Tuning a minibinder against a Chromatiaceae DUF3368 protein

A leucine on a surface loop is the landmark of this site on the target, a DUF3368 domain-containing protein from Chromatiaceae. Beside it lies a mostly hydrophobic patch, with a histidine on one side and an aspartate on the other. Every binding verdict below rests on computation, as does every structure, and nothing is measured.

Target sequence: MATISNTSPLLYLHQTRRLDLLRRIYGQVSVAPAVLSELQAGAALGISVPNLSDIEWLTPEQVRHPQLMPLVTDLGPGETETIALGLEHPASLLILDDMLARRIARAAGQRVTGTLGVLLKVKRLGLLDNVTVAVADLRSAGMWIGDERATNIIAQAGEDPQAQEPDAS

Starting binder, 75 residues: DREAIRKYDRFVAGLKRKAKRVSGRKRAVVERIIRVAEGARPLLFELNARRVYAYMRYAVHRKLEKHGIPVDPDI

Predicted complex (target, then binder):
Amino acid sequence: MATISNTSPLLYLHQTRRLDLLRRIYGQVSVAPAVLSELQAGAALGISVPNLSDIEWLTPEQVRHPQLMPLVTDLGPGETETIALGLEHPASLLILDDMLARRIARAAGQRVTGTLGVLLKVKRLGLLDNVTVAVADLRSAGMWIGDERATNIIAQAGEDPQAQEPDAS
Amino acid sequence: DREAIRKYDRFVAGLKRKAKRVSGRKRAVVERIIRVAEGARPLLFELNARRVYAYMRYAVHRKLEKHGIPVDPDI
């Protein structure tokens, strides 16, 4: 139903020219105020970021219950507000990359995916041909993806270098 | 959800007992956690109570661990 994205998925999908894939699979995507501020701060430093004034399907959404947030000080403000919005929208999907943020959200019973999960979904839907290239592009853009995680995602996409050879049926 | 509300109230009561067993900076941390948890209690009635409880409990456990405060069984 509602999809709410943190900064990292927006930034790296934008920088690898794959941001429109979010629109194609989720339609409207909500952005917390802190996520907007983080993107604006990146722009001020000369980082290429999505410009939400130009992207109608990325909708800023206010956190209505700020009392949910004071205890989570070991996350970035974008992550904290994304989780808080998710608590306000019980059928929502959260797009989070940080391991702690994902653990907190899942412990709270929230539906969670990440940038790599988005790549797997668009691959399954036939909207992306090569997850291996997309993962390499994300790493080149600066997204931290460990070798084990990269290998596992590529294998899940059916693109393992040792993947099943063509059937001889 | 009456069970989630009861669990939340027991959880807060456990934090109050913890505050009495710690002192100094650690007590101040626990007392701030209690104020936040009490301030969040109305959300059990406005939002999904089970999710609010699970979120708050996890966040509190993380905060206590970060400050070297043992998590008691009743929290």
């Amino acid at each position: 139903m509602a999809t709410i994205s943190n900064t990292s998925p927006l930034l790296y999908l934008h920088q690898t020219r794959r941001l429109d894939l979010l629109r194609r699979i989720y339609g409207q995507v909500s952005v917390a105020p802190a996520v907007l501020s983080e993107l604006q701060a990146g722009a001020a430093l000369g980082i290429s970021v999505p410009n939400l004034s130009d992207i109608e399907w990325l909708t800023p959404e206010q956190v209505r219950h700020p009392q949910l947030m004071p205890l989570v000080t070991d996350l970035g403000p974008g992550e904290t507000e994304t989780i808080a919005l998710g608590l306000e929208h019980p059928a929502s999907l959260l797009i989070l990359d940080d391991m702690l943020a994902r653990r907190i959200a899942r412990a709270a019973g929230q539906r969670v995916t990440g940038t790599l999960g988005v790549l797997l979904k668009v691959k399954r839907l036939g909207l992306l041909d090569n997850v291996t290239v997309a993962v390499a592009d994300l790493r080149s853009a600066g997204m931290w993806i460990g070798d084990e995680r990269a290998t596992n995602i590529i294998a899940q996409a059916g693109e393992d270098p040792q993947a099943q050879e063509p059937d001889a049926s | 959800d009456r069970e989630a509300i009861r669990k939340y109230d027991r959880f807060v009561a456990g934090l109050k007992r913890k505050a009495k067993r710690v002192s100094g900076r650690k007590r101040a941390v626990v007392e701030r956690i209690i104020r936040v948890a009490e301030g969040a209690r109305p959300l059990l009635f406005e939002l999904n109570a089970r999710r609010v409880y699970a979120y708050m409990r996890y966040a509190v456990h993380r905060k206590l661990e970060k400050h070297g405060i043992p998590v008691d069984p009743d929290i």

That leucine is the target's Leu71, met by the binder's helix 2, while helix 3 lies across the neighboring patch. In what follows, His65 and all residues from 67 upward are the target's, and the rest are the binder's. Each round makes substitutions in the parent, meaning the best design so far.

Round 1 is L43Y, in helix 2, where the leucine rests against the target's His65, Gln67 and Leu68. The change is predicted to hurt binding and is dropped. Tyrosine reaches the same residues, while Val36 loses Pro70, so the larger ring may shift the helix without finding new partners.

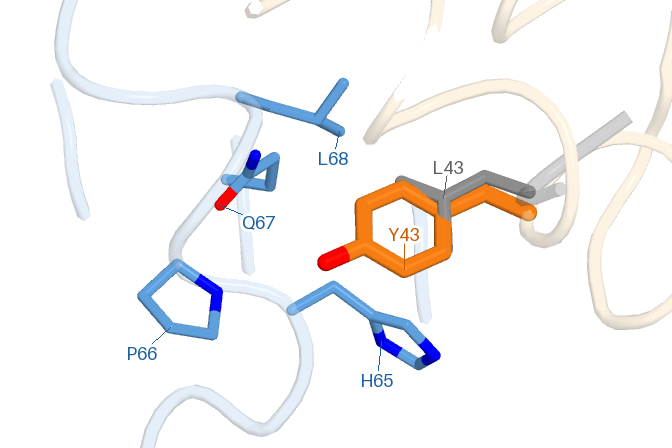
L43Y beside the target's His65, Gln67 and Leu68, with the old side chain gray, the new one orange and target residues blue. In every panel, a dashed line is a polar contact in that particular model; the text counts only contacts that most of the models share.

Round 2 is R51Q, in helix 3. The arginine hydrogen bonds to the target backbone at Pro90 and Gly109 and lies against Pro90 and Ala108. Compared with the parent, the variant's predicted binding is far better, and it becomes the new parent. Glutamine keeps those hydrogen bonds, while Asn48 settles onto Pro90 and Ala54 onto Ala108. A shorter, neutral side chain probably satisfies the same backbone groups while letting the binder sit closer.

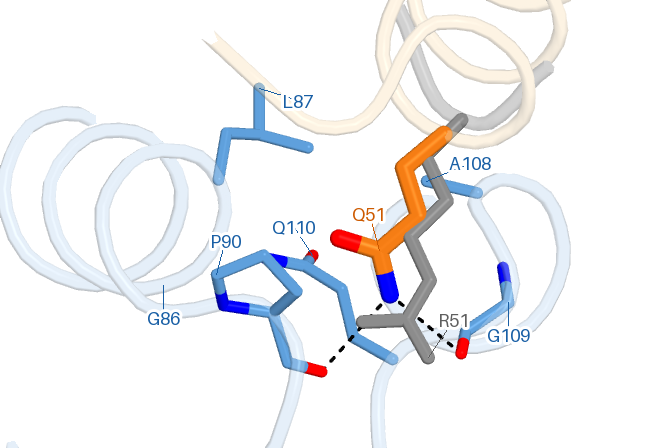
R51Q with the target's Pro90, Ala108 and Gly109.

Round 3 is R32E+V36N+V52W. In helix 2, Arg32 has no lasting contact and Val36 covers the target's Pro70 and Leu71, while Val52 in helix 3 grazes Leu68. The predicted call is far worse, so the parent stays. Tryptophan reaches Leu68 and Leu71, but asparagine hardly meets the loop, Glu32 finds no partner, and Tyr55 loses its packing against Leu68. Polarity at 36, crowding at 52 or the charge reversal could each be responsible.

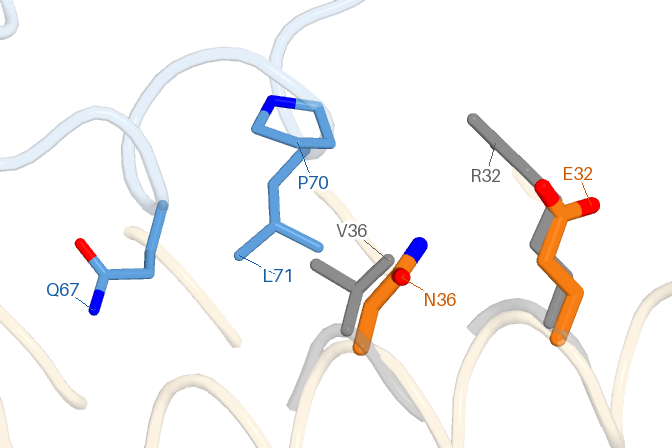
V36N and R32E near the target's Pro70 and Leu71.

Round 4 is Y58F, on a helix 3 ring that lies along the target's Arg103, Ile104 and Ala107. The variant is predicted to bind about as well as the parent, which is retained. Phenylalanine keeps Ile104 and Ala107 and gives up Arg103, suggesting that the hydroxyl adds little.

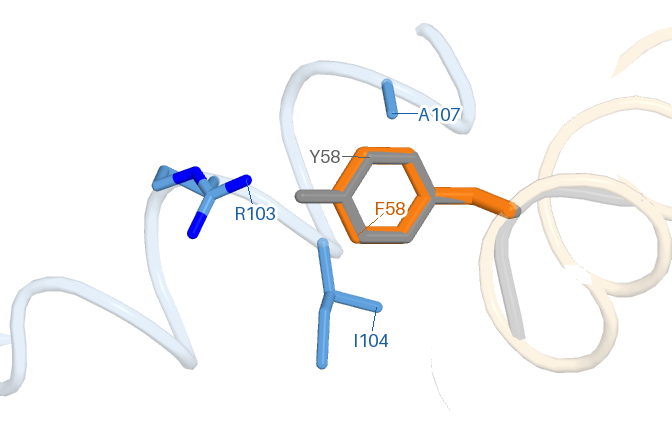
Y58F against the target's Arg103, Ile104 and Ala107.

Round 5 is V52L+R62Q+K66S, all in helix 3. Val52 brushes the target's Leu68, Arg62 forms a salt bridge with Asp74 and contacts Leu100, and Lys66 hovers by Thr73 and Asp74. The combination weakens predicted binding and is discarded. Leu52 makes only glancing contact, Gln62 loses the salt bridge, and Ser66 has no steady partner. Removing positive charge beside Asp74 is a plausible cause, though this round cannot isolate it.

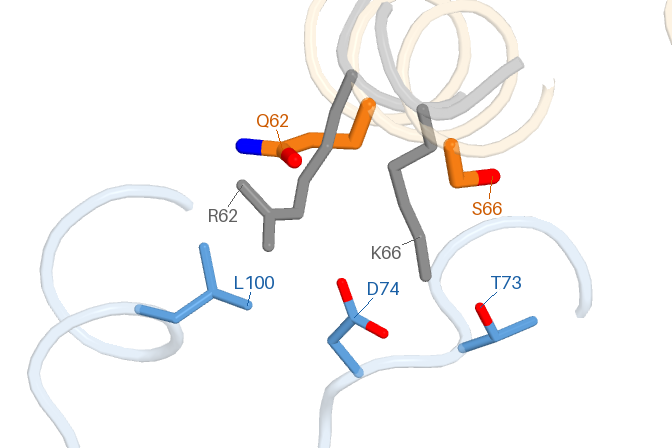
R62Q and K66S near the target's Thr73, Asp74 and Leu100.

Round 6 is Y55V. This helix 3 tyrosine nestles among the target's Leu68, Val72, Ile83, Leu87 and Ile104, and hydrogen bonds to the Leu68 backbone. Set against the parent, its modelled binding is far worse, and the tyrosine stays. Valine touches Leu71, Leu87 and Ala108 instead, and the backbone hydrogen bonds of both positions 55 and 51 disappear. It seems too short to fill the pocket.

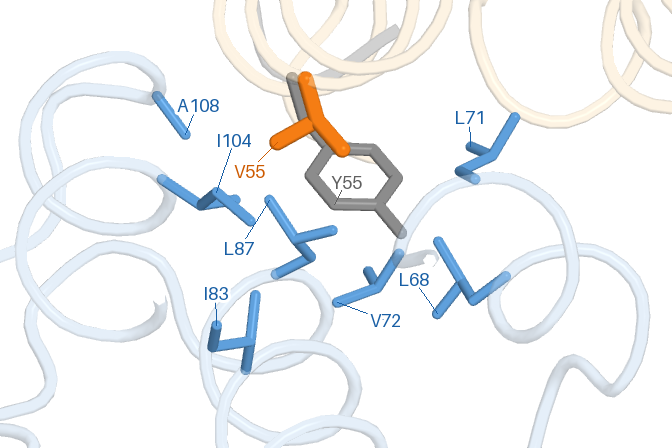
Y55V among the target's Leu68, Leu71, Val72, Ile83, Leu87 and Ile104.

Round 7 is V36S+Q51L+K66H. Val36 sits on the target's Pro70 and Leu71, Gln51 bonds to the backbone of Pro90 and Gly109, and Lys66 skims Thr73 and Asp74. The computed verdict is far worse, and none is kept. Serine retains only Leu71, and histidine just brushes Asp74. Leucine still lies against Pro90 and Gly109, but its side chain cannot hydrogen bond, which likely explains part of the loss.

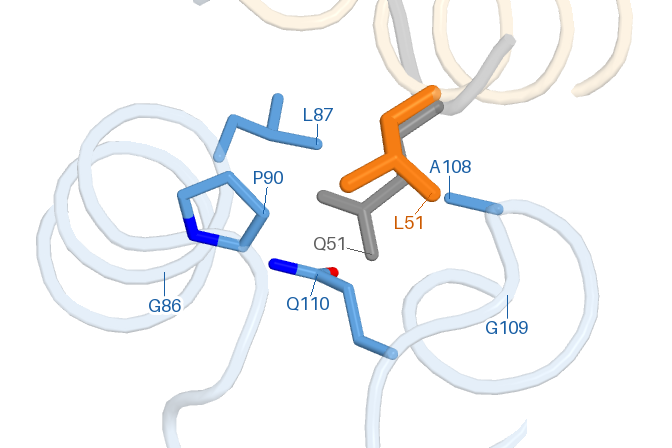
Q51L beside the target's Pro90 and Gly109.

Round 8 is A54G+Y55L+A59R, in helix 3. Ala54 touches the target's Ala108, Tyr55 fills its pocket, and Ala59 meets Leu71. In predicted binding the variant is much the same as the parent, which stays. Glycine loosens the Ala108 contact, leucine leans on Leu71 and Val72, and arginine keeps Leu71 while hydrogen bonding to the Pro70 backbone. Tyrosine is thus replaceable in this setting, perhaps because leucine offers more reach than valine or because Arg59 compensates.

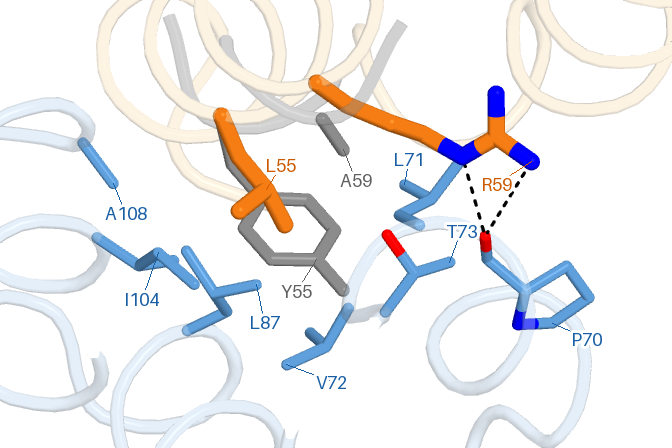
Y55L and A59R with the target's Pro70, Leu71 and Val72.

Round 9 is L47S+A54S+Y58V. Leu47, in the loop between helices 2 and 3, contacts the target's His65 and Glu88. Ala54 contacts Ala108, and Tyr58 spans Arg103, Ile104 and Ala107. These changes are expected to hurt binding and are set aside. Ser47 trades its packing for a hydrogen bond to the Leu87 backbone, Ser54 keeps Ala108, and Val58 holds only Ala107. Tyr55 also loses its hydrogen bond. Reduced hydrophobic coverage may be the main cost.

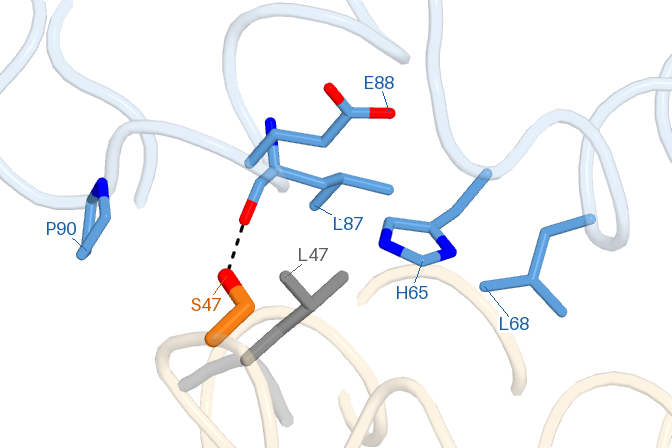
L47S near the target's His65, Leu87 and Glu88.

Round 10 is R32V, at a helix 2 position with no persistent target contact in the parent. The variant's predicted binding is judged far worse, so Arg32 remains. The model cannot place this binder with confidence, and the contacts offer no explanation. Valine's poor helix propensity or the lost charge might matter, but both are guesses.

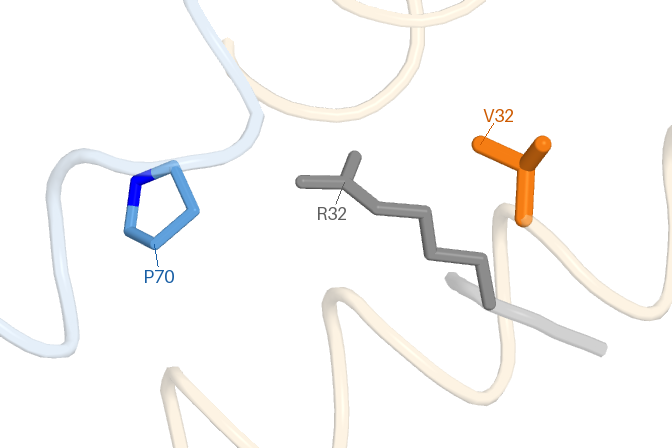
R32V near the target's Pro70, with the variant overlaid on the parent's pose.

Round 11 is L47M+A54E+R62P. Leu47 rests on the target's His65 and Glu88, Ala54 on Ala108, and Arg62 on Leu100 while pairing with Asp74. The prediction comes out far worse, leaving the parent in place. Methionine adds Leu68 and Leu87, and glutamate still meets Ala108. Proline keeps Leu100 but loses the salt bridge and could kink helix 3. That makes it the leading suspect, though a charge against nonpolar Ala108 may also cost something.

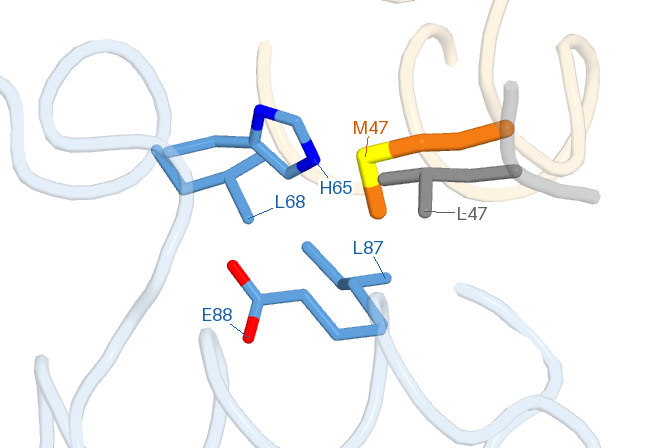
L47M among the target's His65, Leu68, Leu87 and Glu88.

Round 12 is K7E+M56F+K63I. Lys7, in helix 1, has no steady target contact. In helix 3, Met56 touches the target's Leu71, and Lys63 grazes Leu71 and Thr73. This variant is a stronger predicted binder than the parent, and all three substitutions carry forward. Phe56 keeps Leu71, Ile63 now presses against it, and Leu47 gains Leu68, while Glu7 stays out of contact. A more hydrophobic enclosure for Leu71 is a reasonable explanation, but no single substitution can take the credit.

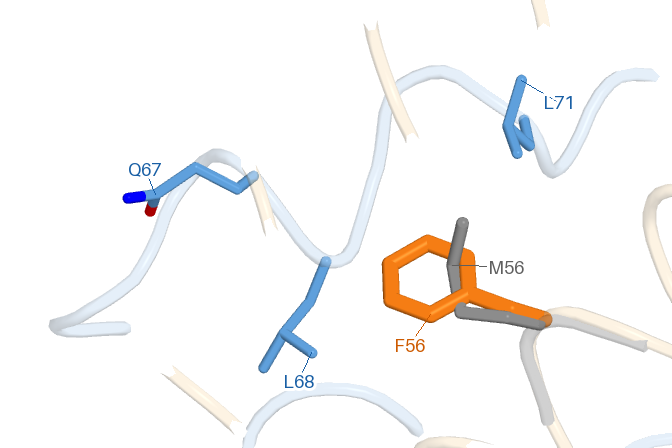
M56F beside the target's Leu68 and Leu71.

Round 13 is A59L, where the small helix 3 alanine reaches only the target's Leu71. The change helps predicted binding and joins the parent. Leucine extends across Leu71, Val72 and Ile104, apparently filling a gap between the target's loop and helix. Arg62 also gains hydrogen bonds to the side chain and backbone of Thr73, and Tyr55 exchanges Val72 for Ala108.

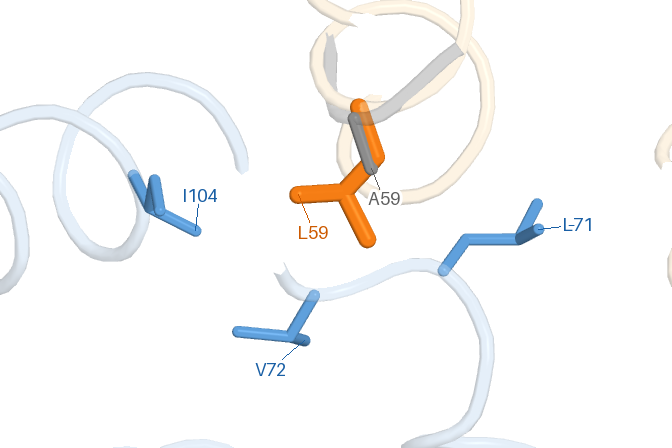
A59L with the target's Leu71, Val72 and Ile104.

Round 14 is I33K+A54G+L59F. Ile33 in helix 2 leans on the target's Leu71, Ala54 now only skims Ala107 and Ala108, and Leu59 bridges Leu71, Val72 and Ile104. Relative to the parent, computed binding is far worse, and the set is dropped. Lys33 loses contact, Gly54 stays marginal, and Phe59 shifts to Pro70 and Thr73 while keeping Ile104. Val36 leaves the loop, and Arg32 loses a hydrogen bond it makes to the Pro70 backbone in this parent. The charge at 33 or the bulk at 59 probably disrupts the enclosure around Leu71.

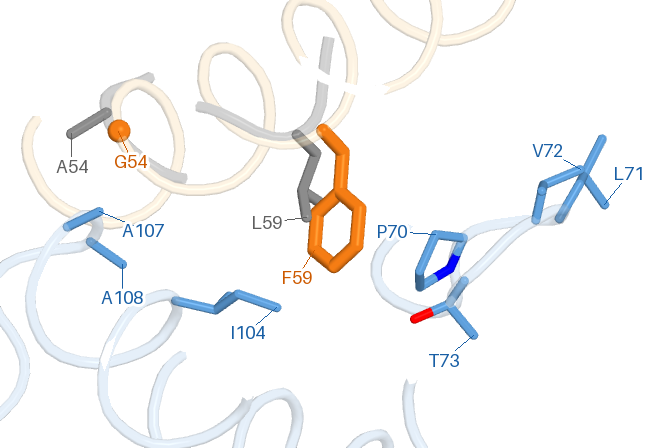
L59F and A54G near the target's Pro70, Leu71, Thr73, Ile104 and Ala108.

Round 15 is R62T. The helix 3 arginine bonds to the target's Thr73, pairs with Asp74 and lies on Leu100. The predicted call is worse, so Arg62 stays. Threonine holds none of these contacts, and Phe56 and Leu59 both slip off Leu71. Arginine's length and charge seem to anchor this end of the helix, consistent with the losses in rounds 5 and 11.

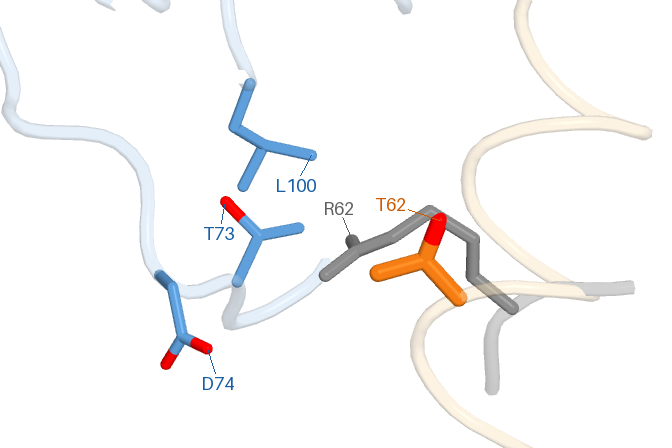
R62T near the target's Thr73, Asp74 and Leu100.

The best design overall comes from round 13 and carries K7E+R51Q+M56F+A59L+K63I. It is predicted to bind far better than the starting binder, with a confidently modelled interface.

Final sequence: DREAIREYDRFVAGLKRKAKRVSGRKRAVVERIIRVAEGARPLLFELNARQVYAYFRYLVHRILEKHGIPVDPDI

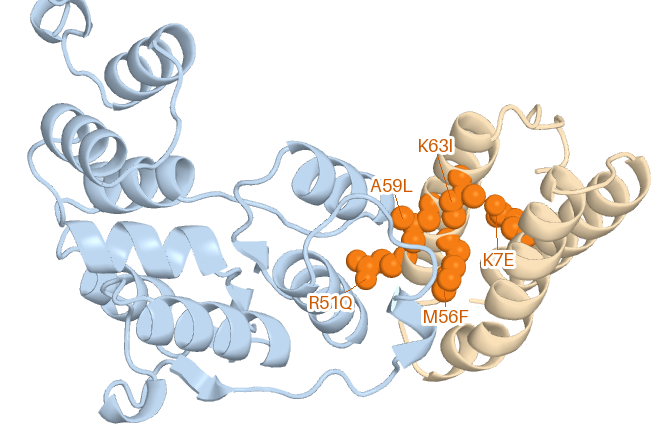
The final complex, with the target pale blue, the binder pale orange and side chains that differ from the start as orange spheres.

For this target, the predictions favor surrounding Leu71 with hydrophobic side chains, here the binder's Ile33, Val36, Phe56, Leu59 and Ile63. Position 55 prefers a large residue for the pocket lined by Leu68, Ile83, Leu87 and Ile104, with leucine tolerated in one combination. Either tyrosine or phenylalanine at 58 covers Ile104 and Ala107, and leucines at 43 and 47 suit His65 and Leu68. At the edges, the models favor glutamine at 51 for the backbone around Gly109 and arginine at 62 for Thr73 and Asp74, with Lys66 also pairing with Asp74 in the final design. Arg32 is worth keeping despite its sparse contacts. The predictions argue against valine at 32 or 55, tyrosine at 43 and shorter, uncharged residues at 62. Less certainly, since these appear only in combinations, they also disfavor polar residues at 33 or 36, leucine at 51 and phenylalanine at 59.